# Tuning an antibody Fv against a bacterial histidine kinase

The starting design is an antibody Fv set against a bacterial histidine kinase, possibly just one domain of it. All structures here are computed, and every reported effect reflects how a prediction model scores the interface, with nothing measured.

Target: MTLVRDVMTPGPRCVDEHKTLVEAAQLLESLDVGALPIRGDDNRLIGMLTDRDIVVKCLARGGDPATTRAGELAEGVPVTVGADDDVFAVLETMKRHKVRRVPIVEGHDLVGIVSQADIAVALAPQLAGETVAEISE

Starting design: VH: EVQLQQSGPELVKPGASVKMSCKASGYIFLKANMNWVKQSHGKSLEWIGRIRVAKDRTFYNQKFKGKATLTVDKSSRTAHMELRSLTSADSALYFCVRSEPLSPTGTIYWGQGTTVTVSS VL: DILLTQSPAILSVSPGERVSFSCRASQSIDDGLHWYQQRTNGSPRLVIKYATTLESGIPSRFSGSGSGTDFTLSINSVESEDIADYYCQQTFRRSQTFGGGTKLEIK

Numbering is sequential along each chain. Binder residues carry VH or VL, and unlabelled residues belong to the target.

CDR-H3 lies along a target loop, where VH Leu102 makes a backbone hydrogen bond with Arg13 and packs against Val33, Arg101 and Ile113. VH Lys31 pairs with Asp118, and VH Arg57 with Asp32. CDR-L3 covers the helix bearing Gln26, Glu29 and Ser30. Each variant is built on the best design so far, the incumbent.

## 1. VH P101V, VL Y50G and VL R94S

This variant is a poorer predicted binder. VL Gly50 has no ring to rest against Arg13, and VL Ser94 trades packing on Glu29 and Ser30 for a hydrogen bond to Glu29. VH Val101, like the proline, only grazes the target. The pose also shifts.

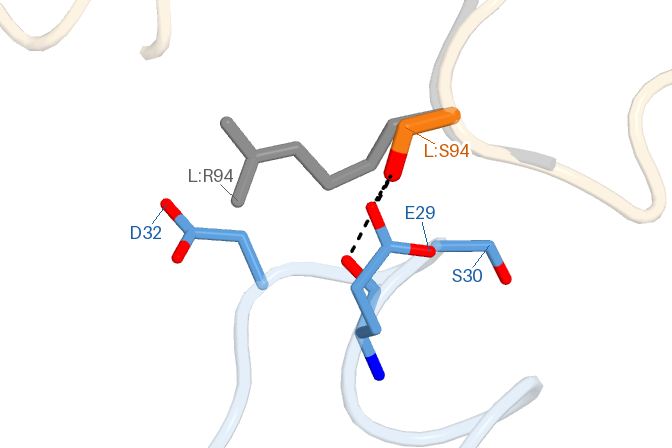
VL R94S near Glu29, Ser30 and Asp32, with the old side chain gray, the new one orange and target residues blue. Only one of the repeated predictions is pictured each time, with dashes for its possible hydrogen bonds; a bond that most other predictions lack is treated as absent in the text.

## 2. VH P101V and VL R94S

Predicted affinity is essentially unchanged, so the incumbent stays. The pose shifts again, and VL Ser94 now packs against Ser30. This variant differs from the previous one only in keeping VL Tyr50, which suggests that the ring against Arg13 is worth having.

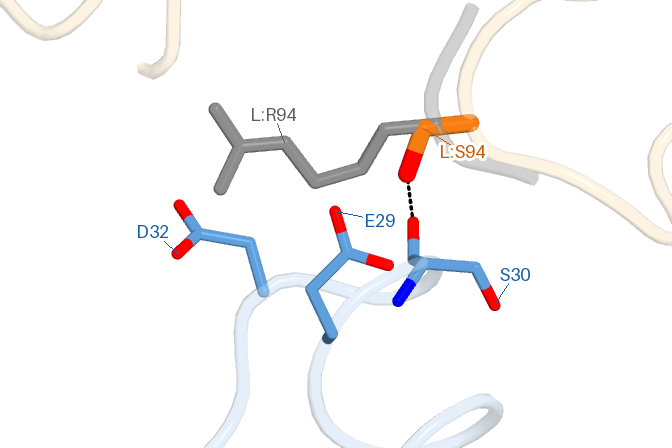
VL R94S beside Glu29, Ser30 and Asp32.

## 3. VH L102E and VH P104I

The modelled interface improves greatly, and both edits are carried forward. VH Glu102 keeps the backbone bond to Arg13 and exchanges hydrophobic packing for a salt bridge with Arg101.

VH Ile104 has the backbone NH that proline lacks. It forms a backbone hydrogen bond with Gly11 and packs against Gly11 and Arg13, while VH Pro101 takes over the contact with Leu31. Better charge matching and backbone pairing could both contribute, but their shares cannot be separated.

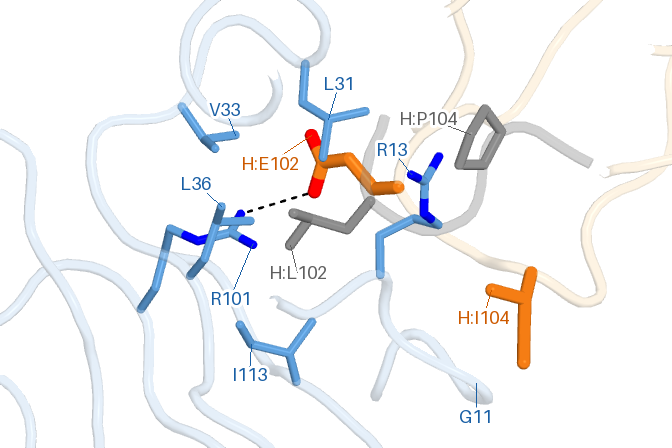
VH L102E and P104I among Gly11, Arg13, Leu31, Val33 and Arg101.

## 4. VH R57K and VH I104D

The result is a predicted loss. VH Lys57 keeps the bridge to Asp32, and VH Asp104 gains one to Arg13. However, the isoleucine's packing disappears, as does that of VH Pro101 on Leu31. An exposed ion pair may be poor compensation for that close fit.

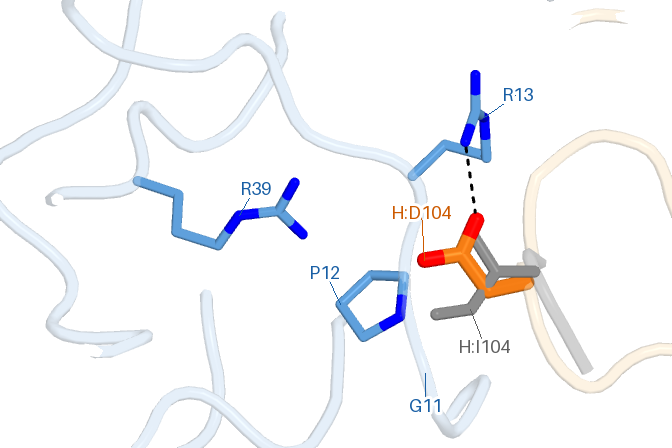
VH I104D beside Gly11, Pro12 and Arg13.

## 5. VH R57K, VH E100H and VL T91D

This combination is inferior by the score. VH Lys57 still pairs with Asp32, while VH His100 and VL Asp91 merely brush Thr9 and Ser30. The edited sites explain little, though VL Arg94 loses a Glu29 bridge and its packing on Ser30.

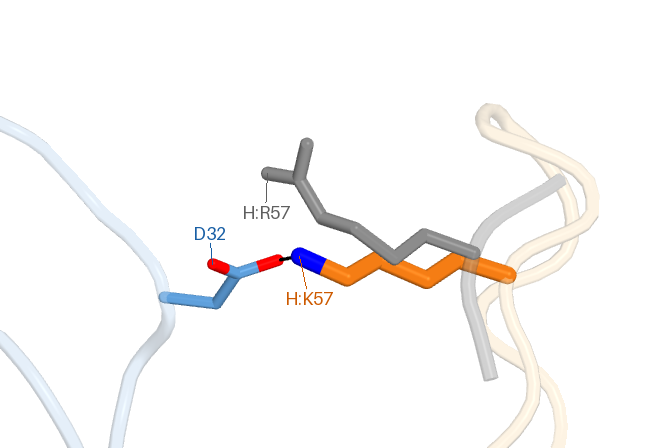
VH R57K next to Asp32.

## 6. VH R52K, VH A54L, VH E100H and VL R94I

Predicted affinity increases, and all four edits join the incumbent. VH Arg52 sat close to the like-charged Arg101. Lysine avoids that encounter and hydrogen bonds to the backbone of Leu31 as well as Asp32. VH Leu54 reaches Ala117, where alanine made no steady contact.

VL Ile94 gives up the Glu29 bridge but still packs against Glu29 and Ser30, and VH His100 remains peripheral. Less repulsion and added hydrophobic contact plausibly explain the gain.

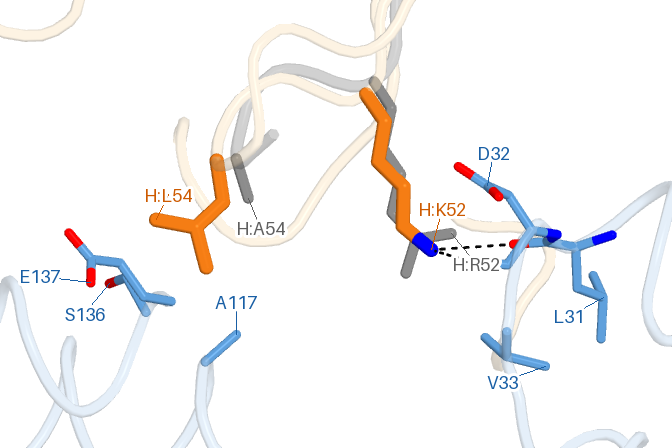
VH R52K and A54L near Leu31, Asp32 and Ala117.

## 7. VH R57Y and VL D30I

The modelled interface deteriorates sharply. VH Tyr57 cannot offer Asp32 a positive charge, and VL Ile30 swaps the Lys19 bridge for packing against Glu23. The bridges from VH Arg50 to Asp32 and from VH Glu102 to Arg101 also vanish, so the damage may extend beyond the edited sites.

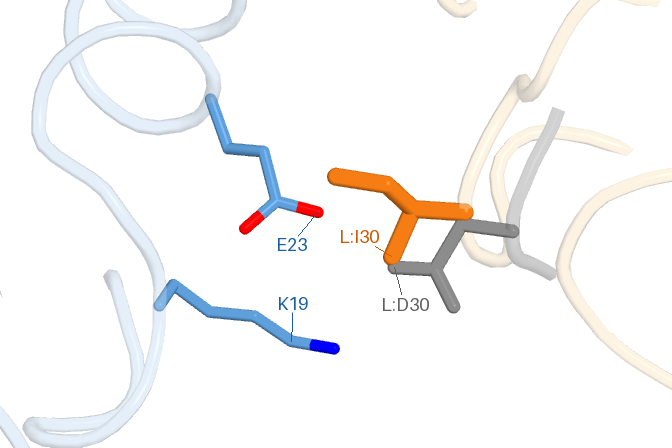
VL D30I near Lys19 and Glu23.

## 8. VH R50E and VL R93Q

These edits make a poorer predicted binder. VH Glu50 puts an acid where arginine paired with Asp32, and it makes no steady contact. VL Gln93 loses both the Glu29 bridge and the packing on Gln26. Each edit removes a positive partner from an acidic residue, so either could be responsible.

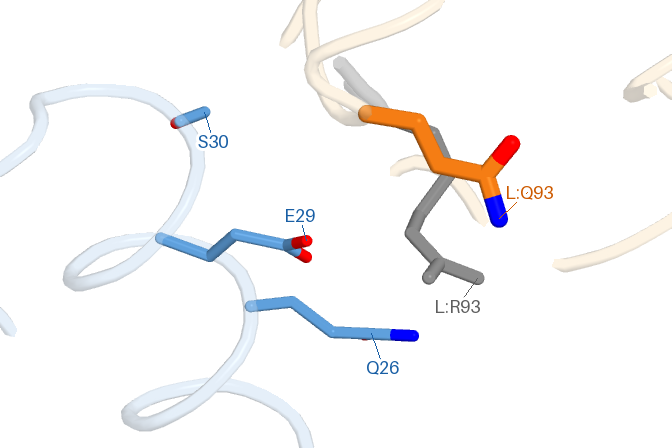
VL R93Q facing Gln26, Glu29 and Ser30.

## 9. VH E102Y, VL R93T and VL I94R

Predicted affinity decreases steeply. VH Tyr102 packs against Pro12, Val33, Leu36 and Ile113, but offers Arg101 only a hydrogen bond in place of the salt bridge. VL Thr93 lets go of Gln26 and Glu29, and VL Arg94 sits more loosely than isoleucine. The extra aromatic packing apparently cannot offset these losses.

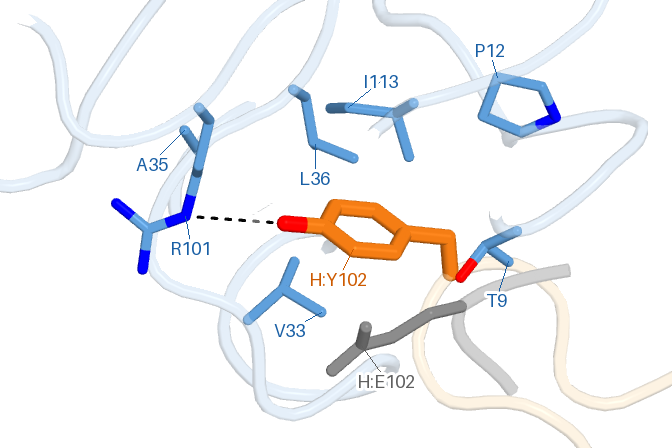
VH E102Y among Pro12, Val33, Leu36, Arg101 and Ile113.

## 10. VH I28M, VH P101G and VL R93S

A large predicted loss follows. VH Met28 preserves the contact with Val121. VH Gly101 loses the packing on Leu31 and probably makes CDR-H3 more flexible. VL Ser93 is short and uncharged, and the hold on Gln26 and Glu29 is again gone.

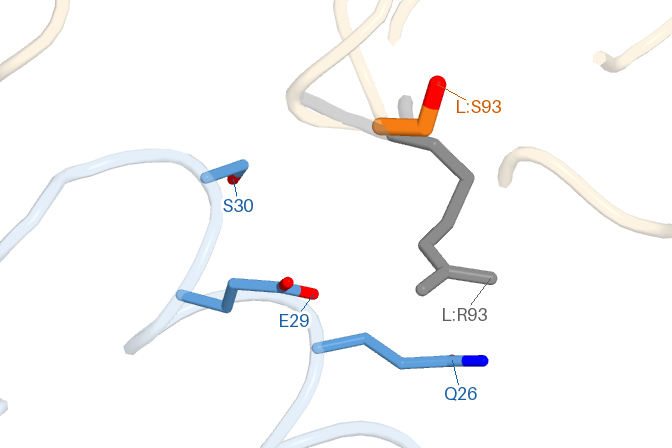
VL R93S opposite Gln26, Glu29 and Ser30.

## 11. VH K31R and VL D30R

By the score, this variant is far inferior. VH Arg31 keeps the Asp118 bridge, but loses packing there and hydrogen bonds to Thr9 instead of the Val7 backbone. VL Arg30 turns an attraction to Lys19 into a like-charge encounter. That reversal is a likely cost, though it is not isolated.

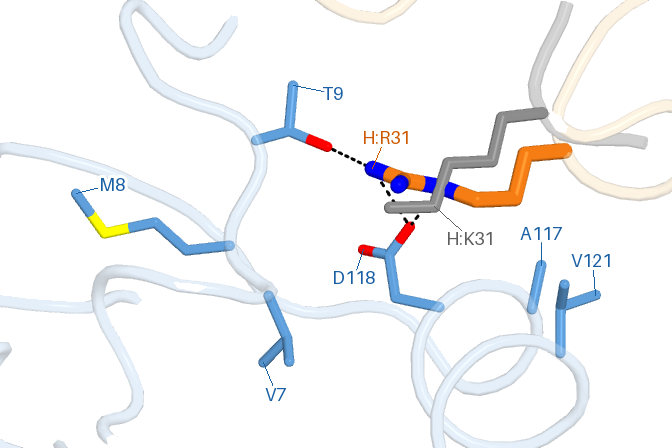
VH K31R near Val7, Thr9, Asp118 and Val121.

## 12. VH K31S and VL F92L

The modelled interface deteriorates. VH Ser31 loses the lysine's hold on Val7, Asp118 and Val121. VL Leu92 gains a backbone hydrogen bond to Ser30, where phenylalanine made only glancing contact. Losing the lysine's reach and charge is the likelier cause.

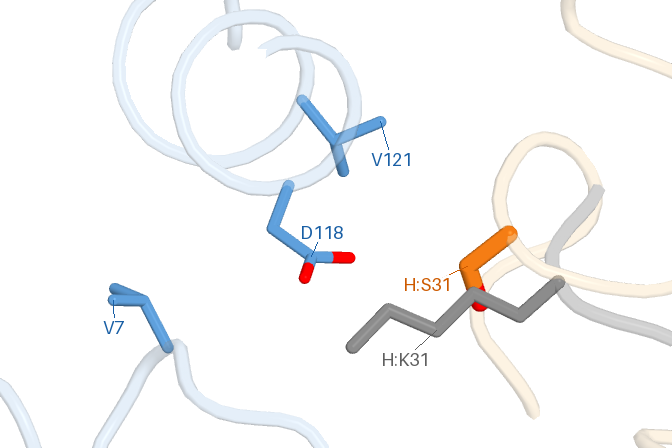
VH K31S with Val7, Asp118 and Val121.

## 13. VH H100G and VL I94R

This pair gives a much poorer predicted binder. VH Gly100 drops a marginal contact with Thr9, and VL Arg94 packs against Glu29 but no longer Ser30. These small changes hardly explain so large a fall. Glycine may loosen CDR-H3, and more distant contacts with Val121, Asp118 and Asp32 are also lost.

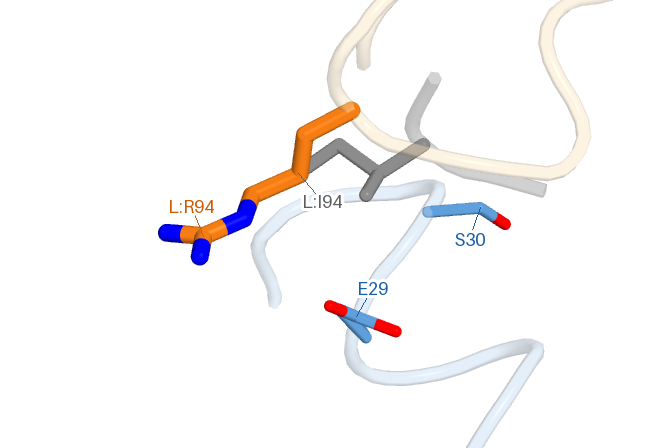
VL I94R beside Glu29 and Ser30.

## 14. VH R57K, VL D30S and VL T91D

The outcome is a predicted gain, and all three edits are kept. VH Lys57 adds packing to its Asp32 bridge, and VH Lys52 and VH Phe59 also close in on that residue as VH Arg50 moves to the Ser30 backbone. VL Ser30 exchanges the Lys19 bridge for a hydrogen bond to Glu23, while VL Asp91 makes little contact.

VH R57K and VL T91D both featured in the loss in variant 5, so their value probably depends on the surrounding residues.

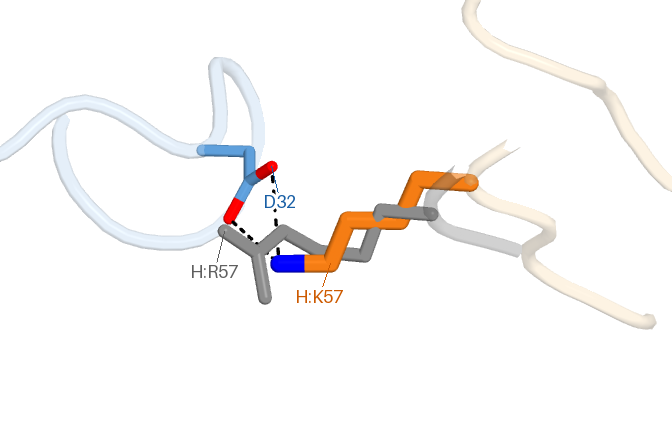
VH R57K against Asp32.

## 15. VH P101D, VH E102R, VH I104S and VL Y50N

Predicted affinity decreases markedly. VH Arg102 reaches Asp118, but places a positive charge beside Arg101. VH Asp101 loses the packing on Leu31, VH Ser104 loses the backbone bond and packing at Gly11, and VL Asn50 only skims Arg13. Repulsion and a looser grip on the target loop probably compound each other.

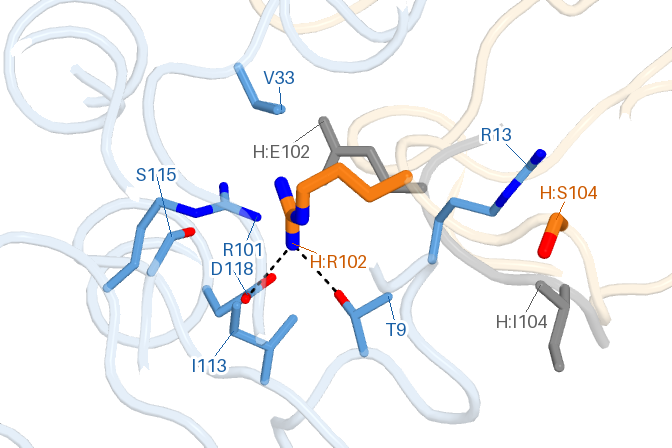
VH E102R and I104S near Thr9, Arg13, Arg101 and Asp118.

## 16. VH P101D, VH T105H and VL F92T

Here the modelled interface deteriorates badly. VH His105 gains packing on Pro10 and Gly11, but VH Asp101 loses Leu31. In the incumbent, VL Phe92 lies against Glu23, Gln26 and Leu27, a surface threonine seems too small to cover. The neighbouring bridge from VL Arg93 to Glu29 also breaks.

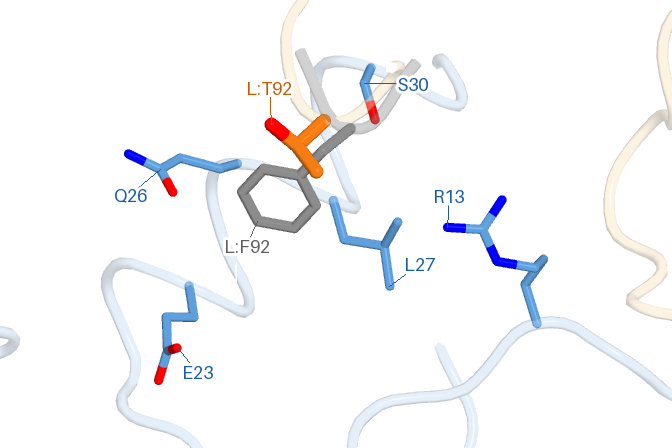
VL F92T along Glu23, Gln26, Leu27 and Ser30.

## What the predictions favor

The best design is variant 14, a far better predicted binder than the start, with a confidently modelled interface.

Final design: VH: EVQLQQSGPELVKPGASVKMSCKASGYIFLKANMNWVKQSHGKSLEWIGRIKVLKDKTFYNQKFKGKATLTVDKSSRTAHMELRSLTSADSALYFCVRSHPESITGTIYWGQGTTVTVSS VL: DILLTQSPAILSVSPGERVSFSCRASQSISDGLHWYQQRTNGSPRLVIKYATTLESGIPSRFSGSGSGTDFTLSINSVESEDIADYYCQQDFRISQTFGGGTKLEIK

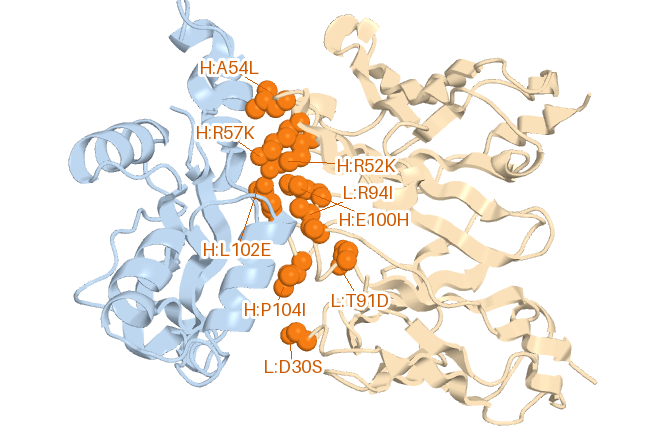
The final complex, with the target pale blue, the binder pale orange and side chains that differ from the start as orange spheres.

Because the edits came in groups, most individual preferences are inferences. The predictions favor matched charges: glutamate at VH 102 for Arg101, lysines at VH 52 and 57 for Asp32, lysine at VH 31 for Asp118, and arginine at VL 93 for Glu29.

Around these, they favor close packing: VH Ile104 and VL Tyr50 against Arg13, VH Pro101 on Leu31, and VH Leu54 on Ala117 and Val132. VL Phe92 and VL Ile94 cover the helix from Glu23 to Ser30. CDR-H3 should keep its backbone bonds to Gly11 and Arg13, while a small polar residue suffices at VL 30.

The predictions argue against positive charges facing Arg101 or Lys19, glycine at VH 100 or 101, aspartate at VH 101 or 104, and shorter side chains at VH 31, VL 50 or VL 93.